# Substitutions in a minibinder against YbeY

The starting design was a 68-residue minibinder modelled against endoribonuclease YbeY from the Parcubacteria group. Every complex described here is a computer model, and every binding outcome is a prediction drawn from those models.

Target sequence: MPPFTLSTTIKNYPKQIPYETIKNDILGKRYSLSFTLVGKNRAQKINQTTRKKDYAPNVLSFPLDINCGEIVLCPEVARPEAKDFSLTKDGYIAFLFIHGLLHLKGYDHGDTMEKLERRYVSKYSLV

Starting binder: RRRPRRWRRVRALIVWPDGRISAAELVISPADAERVDPDDGDALELPVPSPDGDTLEPATVLPLVFLQ

The two are predicted to dock like this:
């Protein structure tokens, strides 16, 4: 299985972010990650079916097997939220990707995850 | 010239009846492909190869992206 795959139906996403490099830094090169960008309707259907929630999420993480996972991210939901985090729209998408990776690594919401998120945002100069 | 009808490859999340989630590449019919075109968001109820590979089991298929 490939170590990193980016799949998208969305043309407008930040292509300059080093997604595979960040994934390798957090999860290791032997972790197989599929990263998929989807529209709002598809994100909502996924959330409805997997979590029984009727809204479109900005990002979802699915541990699929040992060393294998999926991150589904919806840029349409994410971009309007960026200002609430003092990030550009592109920087916030990268932040959500990092958030998803940390969940796959086994972290839950809390101070440790927030500290790691800040560290990776700084390391990759995300704005 | 008549357009060929084509089965489509799709990467999807698979939600099993017991709630487990996996991922697979599936080949789906032209009719099913039309129902789940990338921004439509529909799910499919399809027989999916079981993890042991010998049987097809009903599951909810959540398309992520068409391949190729």
């Amino acid at each position: 299985m490939p170590p990193f795959t980016l799949s998208t139906t969305i043309k407008n996403y930040p292509k300059q972010i080093p997604y595979e490099t960040i994934k390798n830094d957090i999860l290791g090169k032997r972790y197989s990650l599929s990263f998929t960008l989807v529209g709002k309707n598809r994100a909502q259907k996924i959330n409805q079916t997997t979590r029984k929630k009727d809204y479109a999420p900005n990002v979802l993480s699915f541990p699929l097997d040992i060393n294998c996972g999926e991150i589904v991210l919806c840029p349409e939901v994410a971009r309007p939220e960026a200002k609430d985090f003092s990030l550009t729209k592109d920087g916030y998408i990268a932040f959500l990707f990092i958030h998803g990776l940390l969940h796959l690594k086994g972290y839950d919401h809390g101070d440790t995850m927030e500290k790691l998120e800040r560290r990776y945002v700084s390391k990759y100069s995300l704005v | 010239r008549r357009r060929p009808r084509r089965w489509r490859r799709v990467r999807a999340l698979i939600v099993w009846p017991d709630g487990r989630i996996s991922a697979a590449e599936l080949v789906i019919s032209p009719a099913d492909a039309e129902r789940v075109d990338p921004d439509d968001g529909d799910a499919l109820e399809l027989p999916v190869p079981s993890p042991d590979g010998d049987t097809l089991e009903p599951a909810t298929v959540l398309p992520l992206v068409f391949l190729q």

The binder lay across both strands and helices of the target. Its Arg11 hydrogen-bonded to target Ser34 and formed a salt bridge with Glu70, while its Leu13 and Ile21 met target Phe62. On the binder's fourth strand, Leu62 rested against target Lys45, Ile46 and Thr49, Leu64 against Glu70, and Val65 against Ser7. Binder residues 36 to 39 made backbone hydrogen bonds with target Asn41 and Arg42.

Each candidate was built on the incumbent, the best design up to that point, and compared with it. All substitutions are in the binder.

## P38D + P63V + V65I

With P38D + P63V + V65I, the modelled interface improved. Loop residue 38 and strand residue 63 kept their backbone hydrogen bonds to target Arg42, while the longer Ile65 reached beyond target Ser7 to Thr8 and Thr9. Some contacts with target Asn41 and Lys45 lapsed. Wider packing or the removal of a proline from a strand may have helped, but neither was tested separately. This candidate became the incumbent.

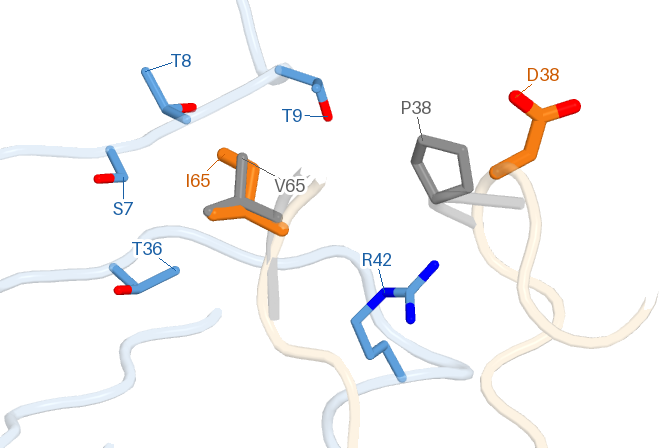
V65I and P38D with target Ser7, Thr8, Thr9, Thr36 and Arg42, showing old side chains in gray, new ones in orange and target residues in blue. Throughout, dashed lines are the polar contacts of just the one model drawn; the text follows the consensus of the predictions, so the two can differ.

## R11A + L13Q + G41K

The predicted effect of R11A + L13Q + G41K was strongly negative, and no reliable binding arrangement emerged. Alanine could not replace Arg11's bonds to target Ser34 and Glu70, and glutamine put a polar group where Leu13 had met target Phe62. Lys41 also brought positive charge near target Arg42 and Lys45. Any of these could have contributed.

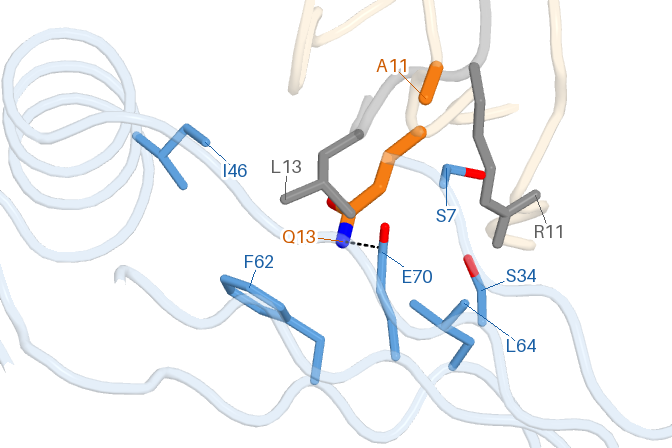
L13Q and R11A with target Ser7, Ser34, Ile46, Phe62, Leu64 and Glu70.

## A23P

A23P was expected to reduce affinity. This second-strand position touched target Leu64 before and after, and binder Leu13 gained contact with the same residue, so the contacts do not explain the loss. Proline lacks a backbone NH and may have strained the strand.

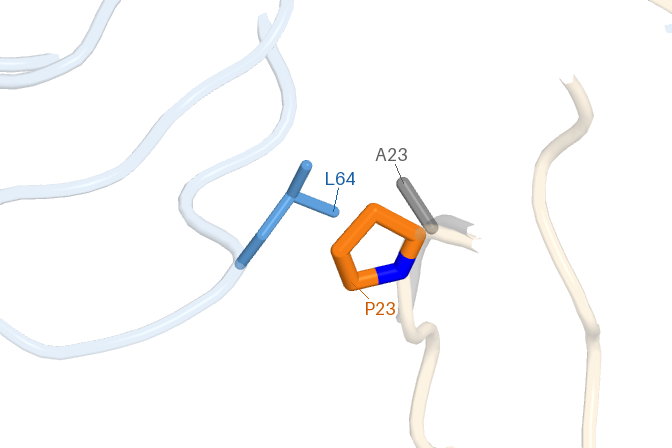
A23P beside target Leu64.

## L13I + D39Y

L13I + D39Y produced a large predicted loss. Ile13 kept target Phe62 but lost Glu70. In the incumbent, Asp39 had hydrogen-bonded to the target backbone from Lys40 to Arg42, whereas tyrosine found no lasting contact. Binder residues 36, 38 and 63 also lost their bonds to Arg42, suggesting a loosened loop that new packing elsewhere could not offset.

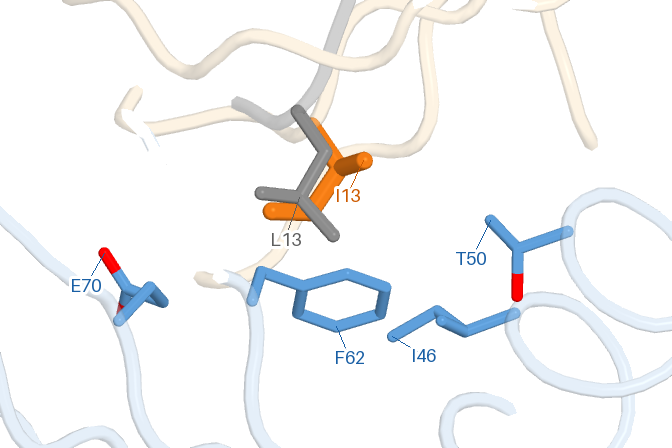
L13I with target Ile46, Thr50, Phe62 and Glu70.

## S22E + V61L + I65F

The modelled interface deteriorated sharply with S22E + V61L + I65F. Positions 22 and 61 had little or no target contact in either form. Phe65 kept target Ser7 but traded Thr8 and Thr9 for Thr36, and binder Leu13 lost target Glu70. The ring may have fitted poorly, though the other substitutions could have disturbed the binder's strands.

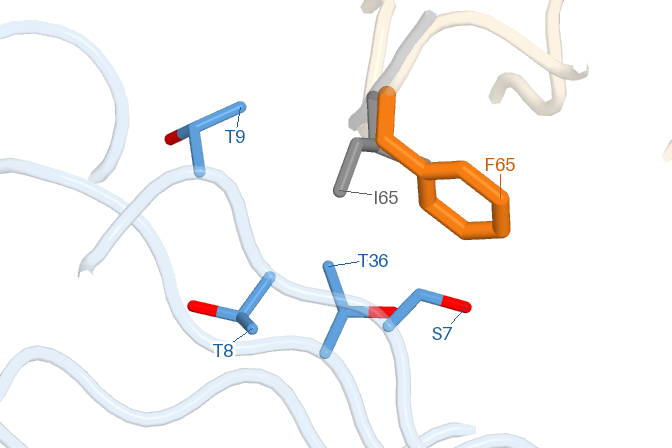
I65F with target Ser7, Thr8, Thr9 and Thr36.

## A43D

For A43D, the predicted effect was negative. Ala43, in the loop, had only grazed target Lys45 and Thr49, while aspartate packed against Thr49 and hydrogen-bonded to it. Added contact does not account for a loss, but the cost of stripping water from a carboxylate might.

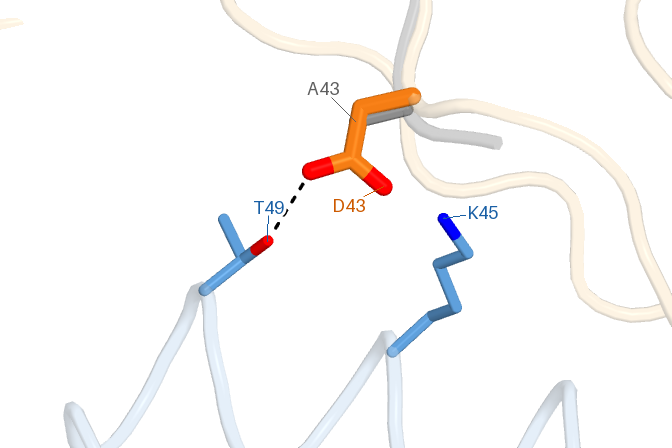
A43D with target Lys45 and Thr49.

## L13Y + G41I + L64N

L13Y + G41I + L64N was expected to reduce affinity greatly, and the binder could not be placed with confidence. The leucines that had lain against target Phe62 and Glu70 became a bulky aromatic and a small polar residue, while the loop gained a branched side chain near target Arg42. Their individual effects could not be separated.

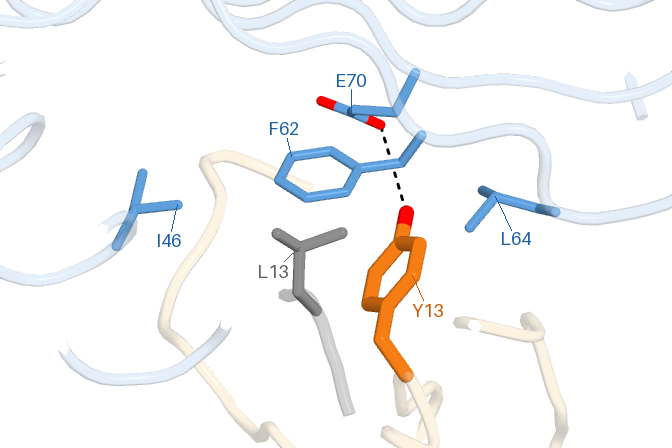
L13Y with target Ile46, Phe62, Leu64 and Glu70.

## D37E

D37E left predicted affinity essentially unchanged, and the incumbent stayed. Asp37 had only brushed target Arg42, and glutamate made no consistent contact. Lengthening this loop side chain while keeping its charge apparently mattered little.

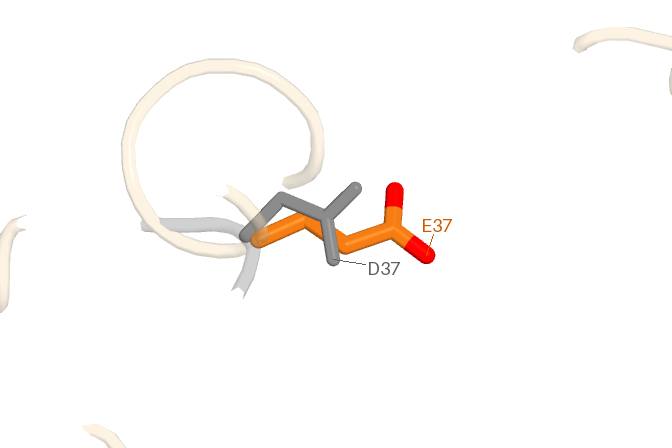
D37E, with no target residue close enough to be drawn.

## R11Y + L62H

A predicted loss followed R11Y + L62H. Tyr11 touched target Ser34 and hydrogen-bonded to Glu70, but could not reproduce arginine's salt bridge. His62 kept target Ile46 and Thr49, adding contact with Lys45 and a hydrogen bond to Thr49. Those additions may not have repaid the lost charge pairing, or binder Val36's lost bond to target Arg42.

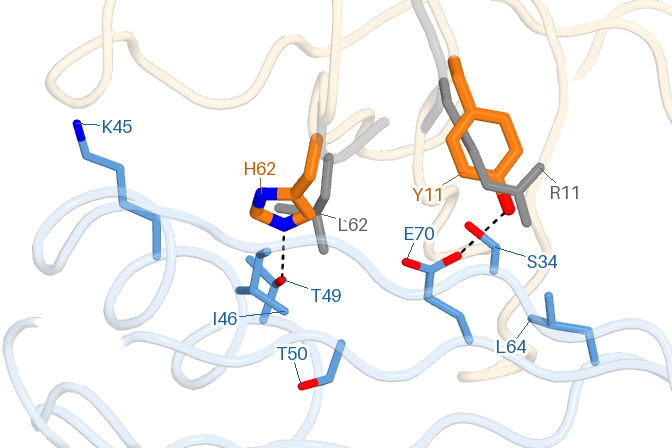
L62H and R11Y with target Ser34, Lys45, Ile46, Thr49, Thr50, Leu64 and Glu70.

## I21W + D42Y

With I21W + D42Y, the modelled interface deteriorated severely, leaving no dependable pose. Ile21 had nestled against target Thr50 and Phe62, where tryptophan may have been too large. Tyr42 also removed a negative charge near target Lys45, so crowding was only one possible cause.

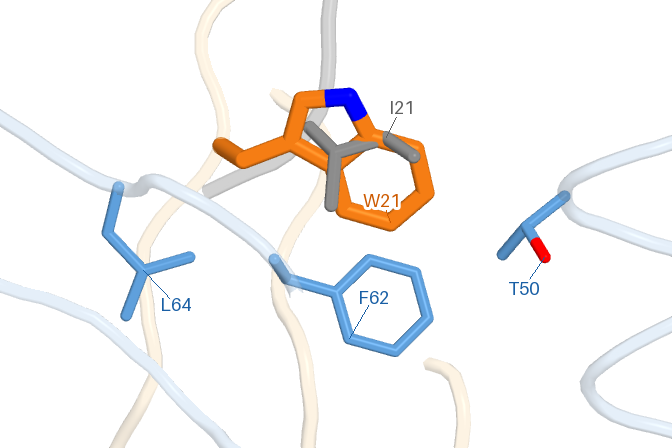
I21W with target Thr50, Phe62 and Leu64.

## L64Y

L64Y alone brought a large predicted loss. Binder Leu64 had packed against target Glu70, and with tyrosine there the model found no convincing complex. The site probably could not accommodate a long, rigid ring with a polar tip.

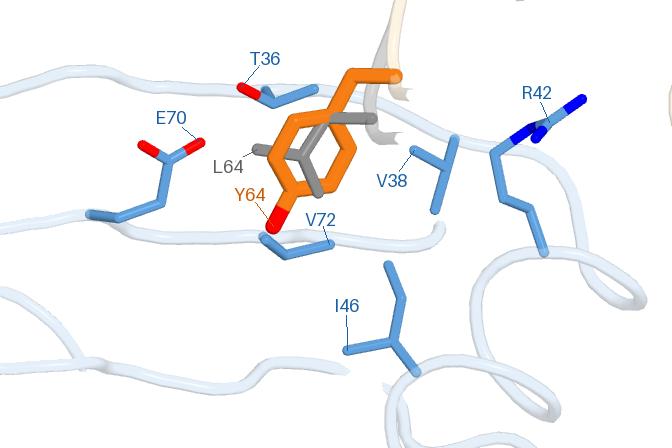
L64Y with target Thr36, Val38, Arg42, Ile46, Glu70 and Val72.

## G41A

G41A was expected to enhance affinity. Glycine had scarcely reached target Arg42 and Lys45, but alanine's methyl group packed against Arg42. Binder Asp38 exchanged its backbone bond to Arg42 for a salt bridge, and Asp39 made a backbone hydrogen bond to target Asn41. The methyl plausibly filled a small gap and steadied the loop. This became the incumbent.

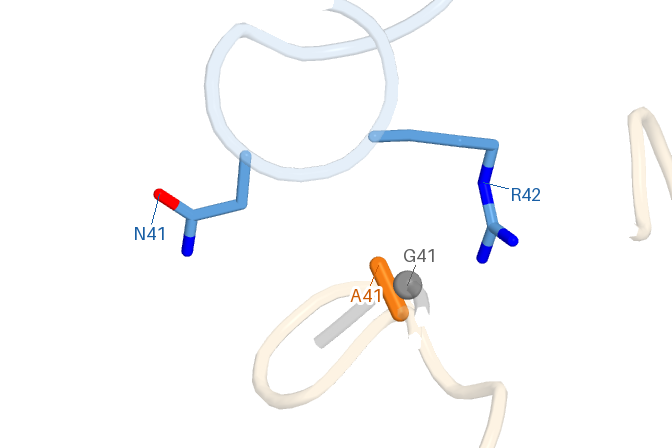
G41A with target Asn41 and Arg42.

## A41G + V63G

The predicted effect of A41G + V63G was strongly negative. Restoring glycine at 41 removed its packing on target Arg42, along with binder Asp38's salt bridge and Asp39's bond to target Asn41. Gly63 kept its backbone bond to Arg42, though a flexible glycine in the strand may have added to the cost.

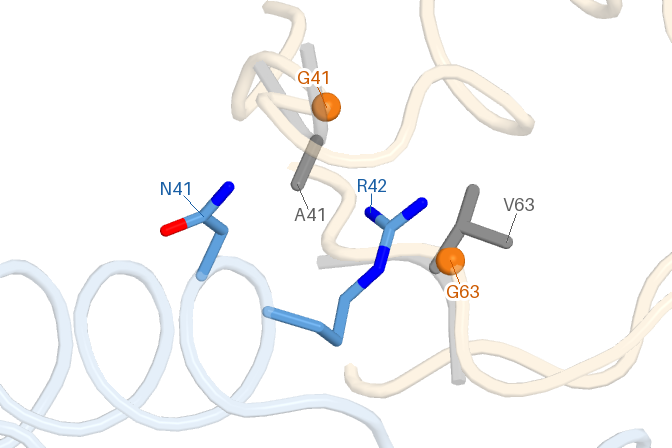
A41G and V63G with target Asn41 and Arg42.

## S22I + A41Q + L64K

S22I + A41Q + L64K gave a steep predicted loss and no trustworthy placement. Ser22 had been peripheral, but Ala41 and Leu64 had packed against target Arg42 and Glu70, respectively. Glutamine may have overfilled alanine's space. Lysine might seem a natural partner for Glu70, but it also put charge into a largely nonpolar patch.

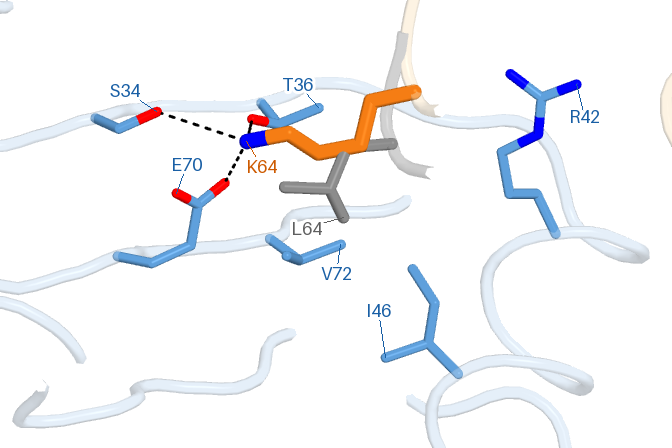
L64K with target Ser34, Thr36, Arg42, Ile46, Glu70 and Val72.

## S22I + D39F

The modelled interface deteriorated markedly with S22I + D39F. Position 22 still only skimmed target Leu64. Phe39 lost the backbone hydrogen bond to target Asn41, and binder Leu13 lost target Glu70. As with tyrosine earlier, an aromatic ring seemed a poor stand-in for Asp39, although neither was tried alone.

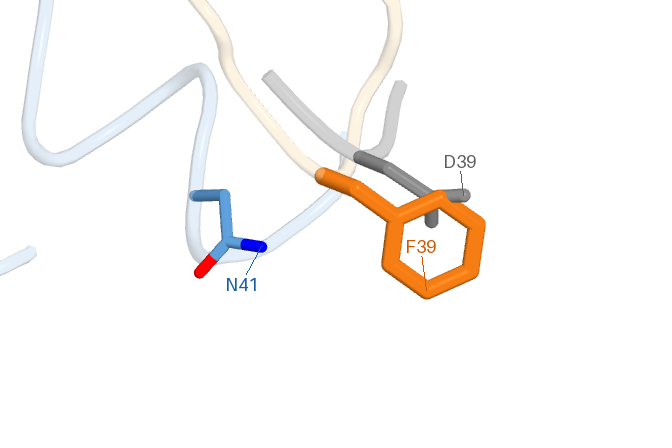
D39F beside target Asn41.

## V36A + P47L

V36A + P47L yielded a predicted gain. Ala36, in the binder's helix, kept the backbone bond to target Arg42, and third-strand position 47 had no persistent target contact before or after. The new interactions lay between them: binder Asp37 made a backbone bond to Arg42, and Asp42 formed a salt bridge with target Lys45. Either substitution may have let the loop settle better, and both passed into the new incumbent.

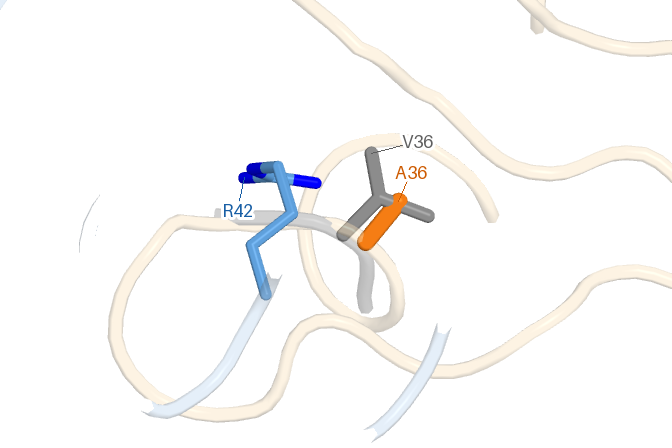
V36A beside target Arg42.

## V15T + D39H + I65L

V15T + D39H + I65L was expected to reduce affinity substantially. Thr15 lost valine's faint contact with target Thr49 and Thr50, and His39 gave up the bond to target Asn41. Leu65 kept target Ser7 and Thr8 and added Thr36, but binder Ile21 slipped off target Thr50 and Phe62. A new salt bridge from binder Asp37 to target Arg42 apparently could not compensate.

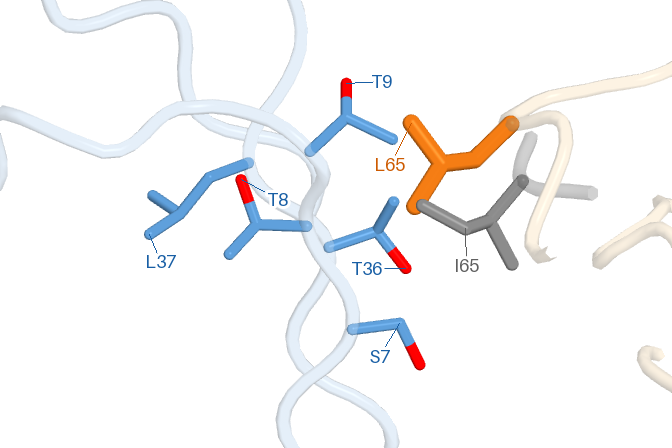
I65L with target Ser7, Thr8, Thr9, Thr36 and Leu37.

## V15A + L64G

For V15A + L64G, the predicted loss was large. Ala15 stayed marginal near target Thr49, while Gly64 abandoned target Glu70 and barely reached Ser7. The binder shifted, and its Arg11 left target Ser34 and Glu70 for Met1. This suggests that binder Leu64 had helped hold the pose.

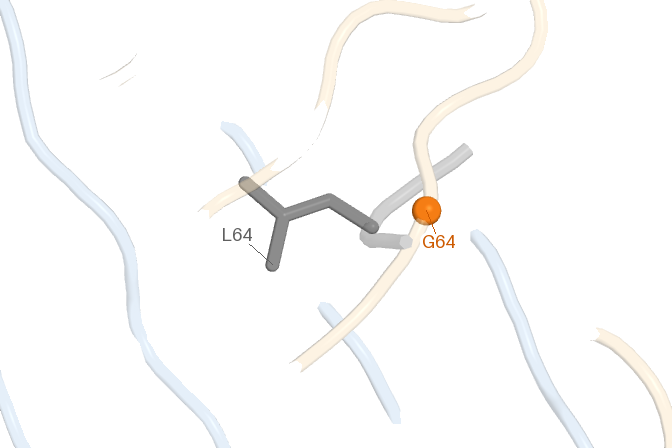
L64G with the old binder laid onto the new pose and no target residue close enough to be drawn.

## L13E + D39S + D40N

With L13E + D39S + D40N, the predicted effect was heavily negative. Glu13 still touched target Phe62 but sat close to the like charge of Glu70. Ser39 lost the bond to target Asn41, and Asn40 lost a slight contact with Lys45. The links from binder Asp37 to target Arg42 and from Asp42 to target Lys45 also disappeared. Repulsion and a less acidic loop were both plausible causes.

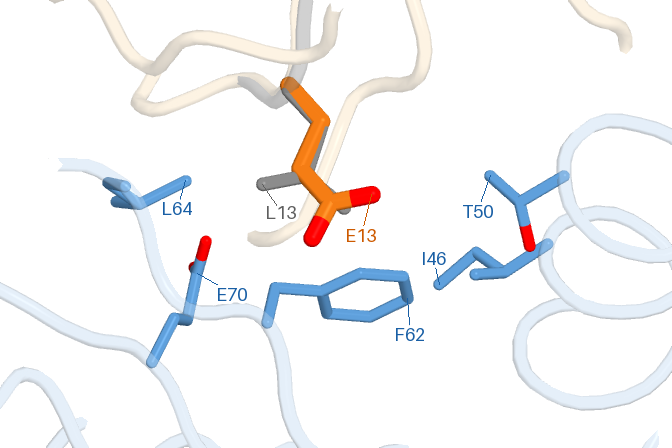
L13E with target Ile46, Thr50, Phe62, Leu64 and Glu70.

## The final design

The best design overall carried V36A + P38D + G41A + P47L + P63V + V65I. Its interface was modelled with confidence and represented a large predicted gain over the start.

Final binder: RRRPRRWRRVRALIVWPDGRISAAELVISPADAERADDDDADALELLVPSPDGDTLEPATVLVLIFLQ

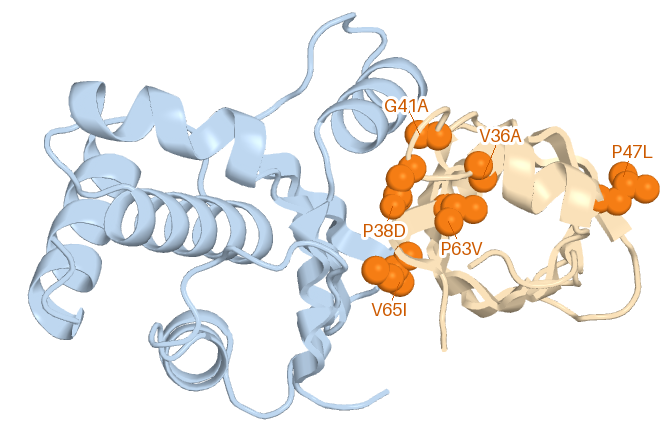
The final complex, with the target in pale blue, the binder in pale orange and side chains that differ from the start as orange spheres.

## What this target wants from a binder

On the binder's strands, the predictions favored medium-sized aliphatic side chains: Leu13 on target Phe62, Ile21 on Thr50 and Phe62, Leu62 on Ile46 and Thr49, Leu64 on Glu70, and Ile65 on Ser7 and Thr8. Beside them, Arg11 supplied a positive partner for target Glu70 and a hydrogen bond to Ser34.

Facing the target's basic helix, they favored an acidic loop with a small residue at 41. Binder Asp38 paired with target Arg42, Asp42 paired with Lys45, and Asp39 bonded to Asn41. Binder Ala41 packed against Arg42, which also made backbone hydrogen bonds with binder residues 36, 37 and 63.

The clearest things to avoid, each tested alone, were tyrosine at binder position 64, proline at 23 and aspartate at 43. Every candidate that replaced Arg11, Leu13, Ile21 or Asp39, or put a large side chain at 41, also fared worse in the models, though always alongside other substitutions. Overall, the predictions favored keeping the aliphatic packing and charge pairs, then refining the fit with modest changes in size.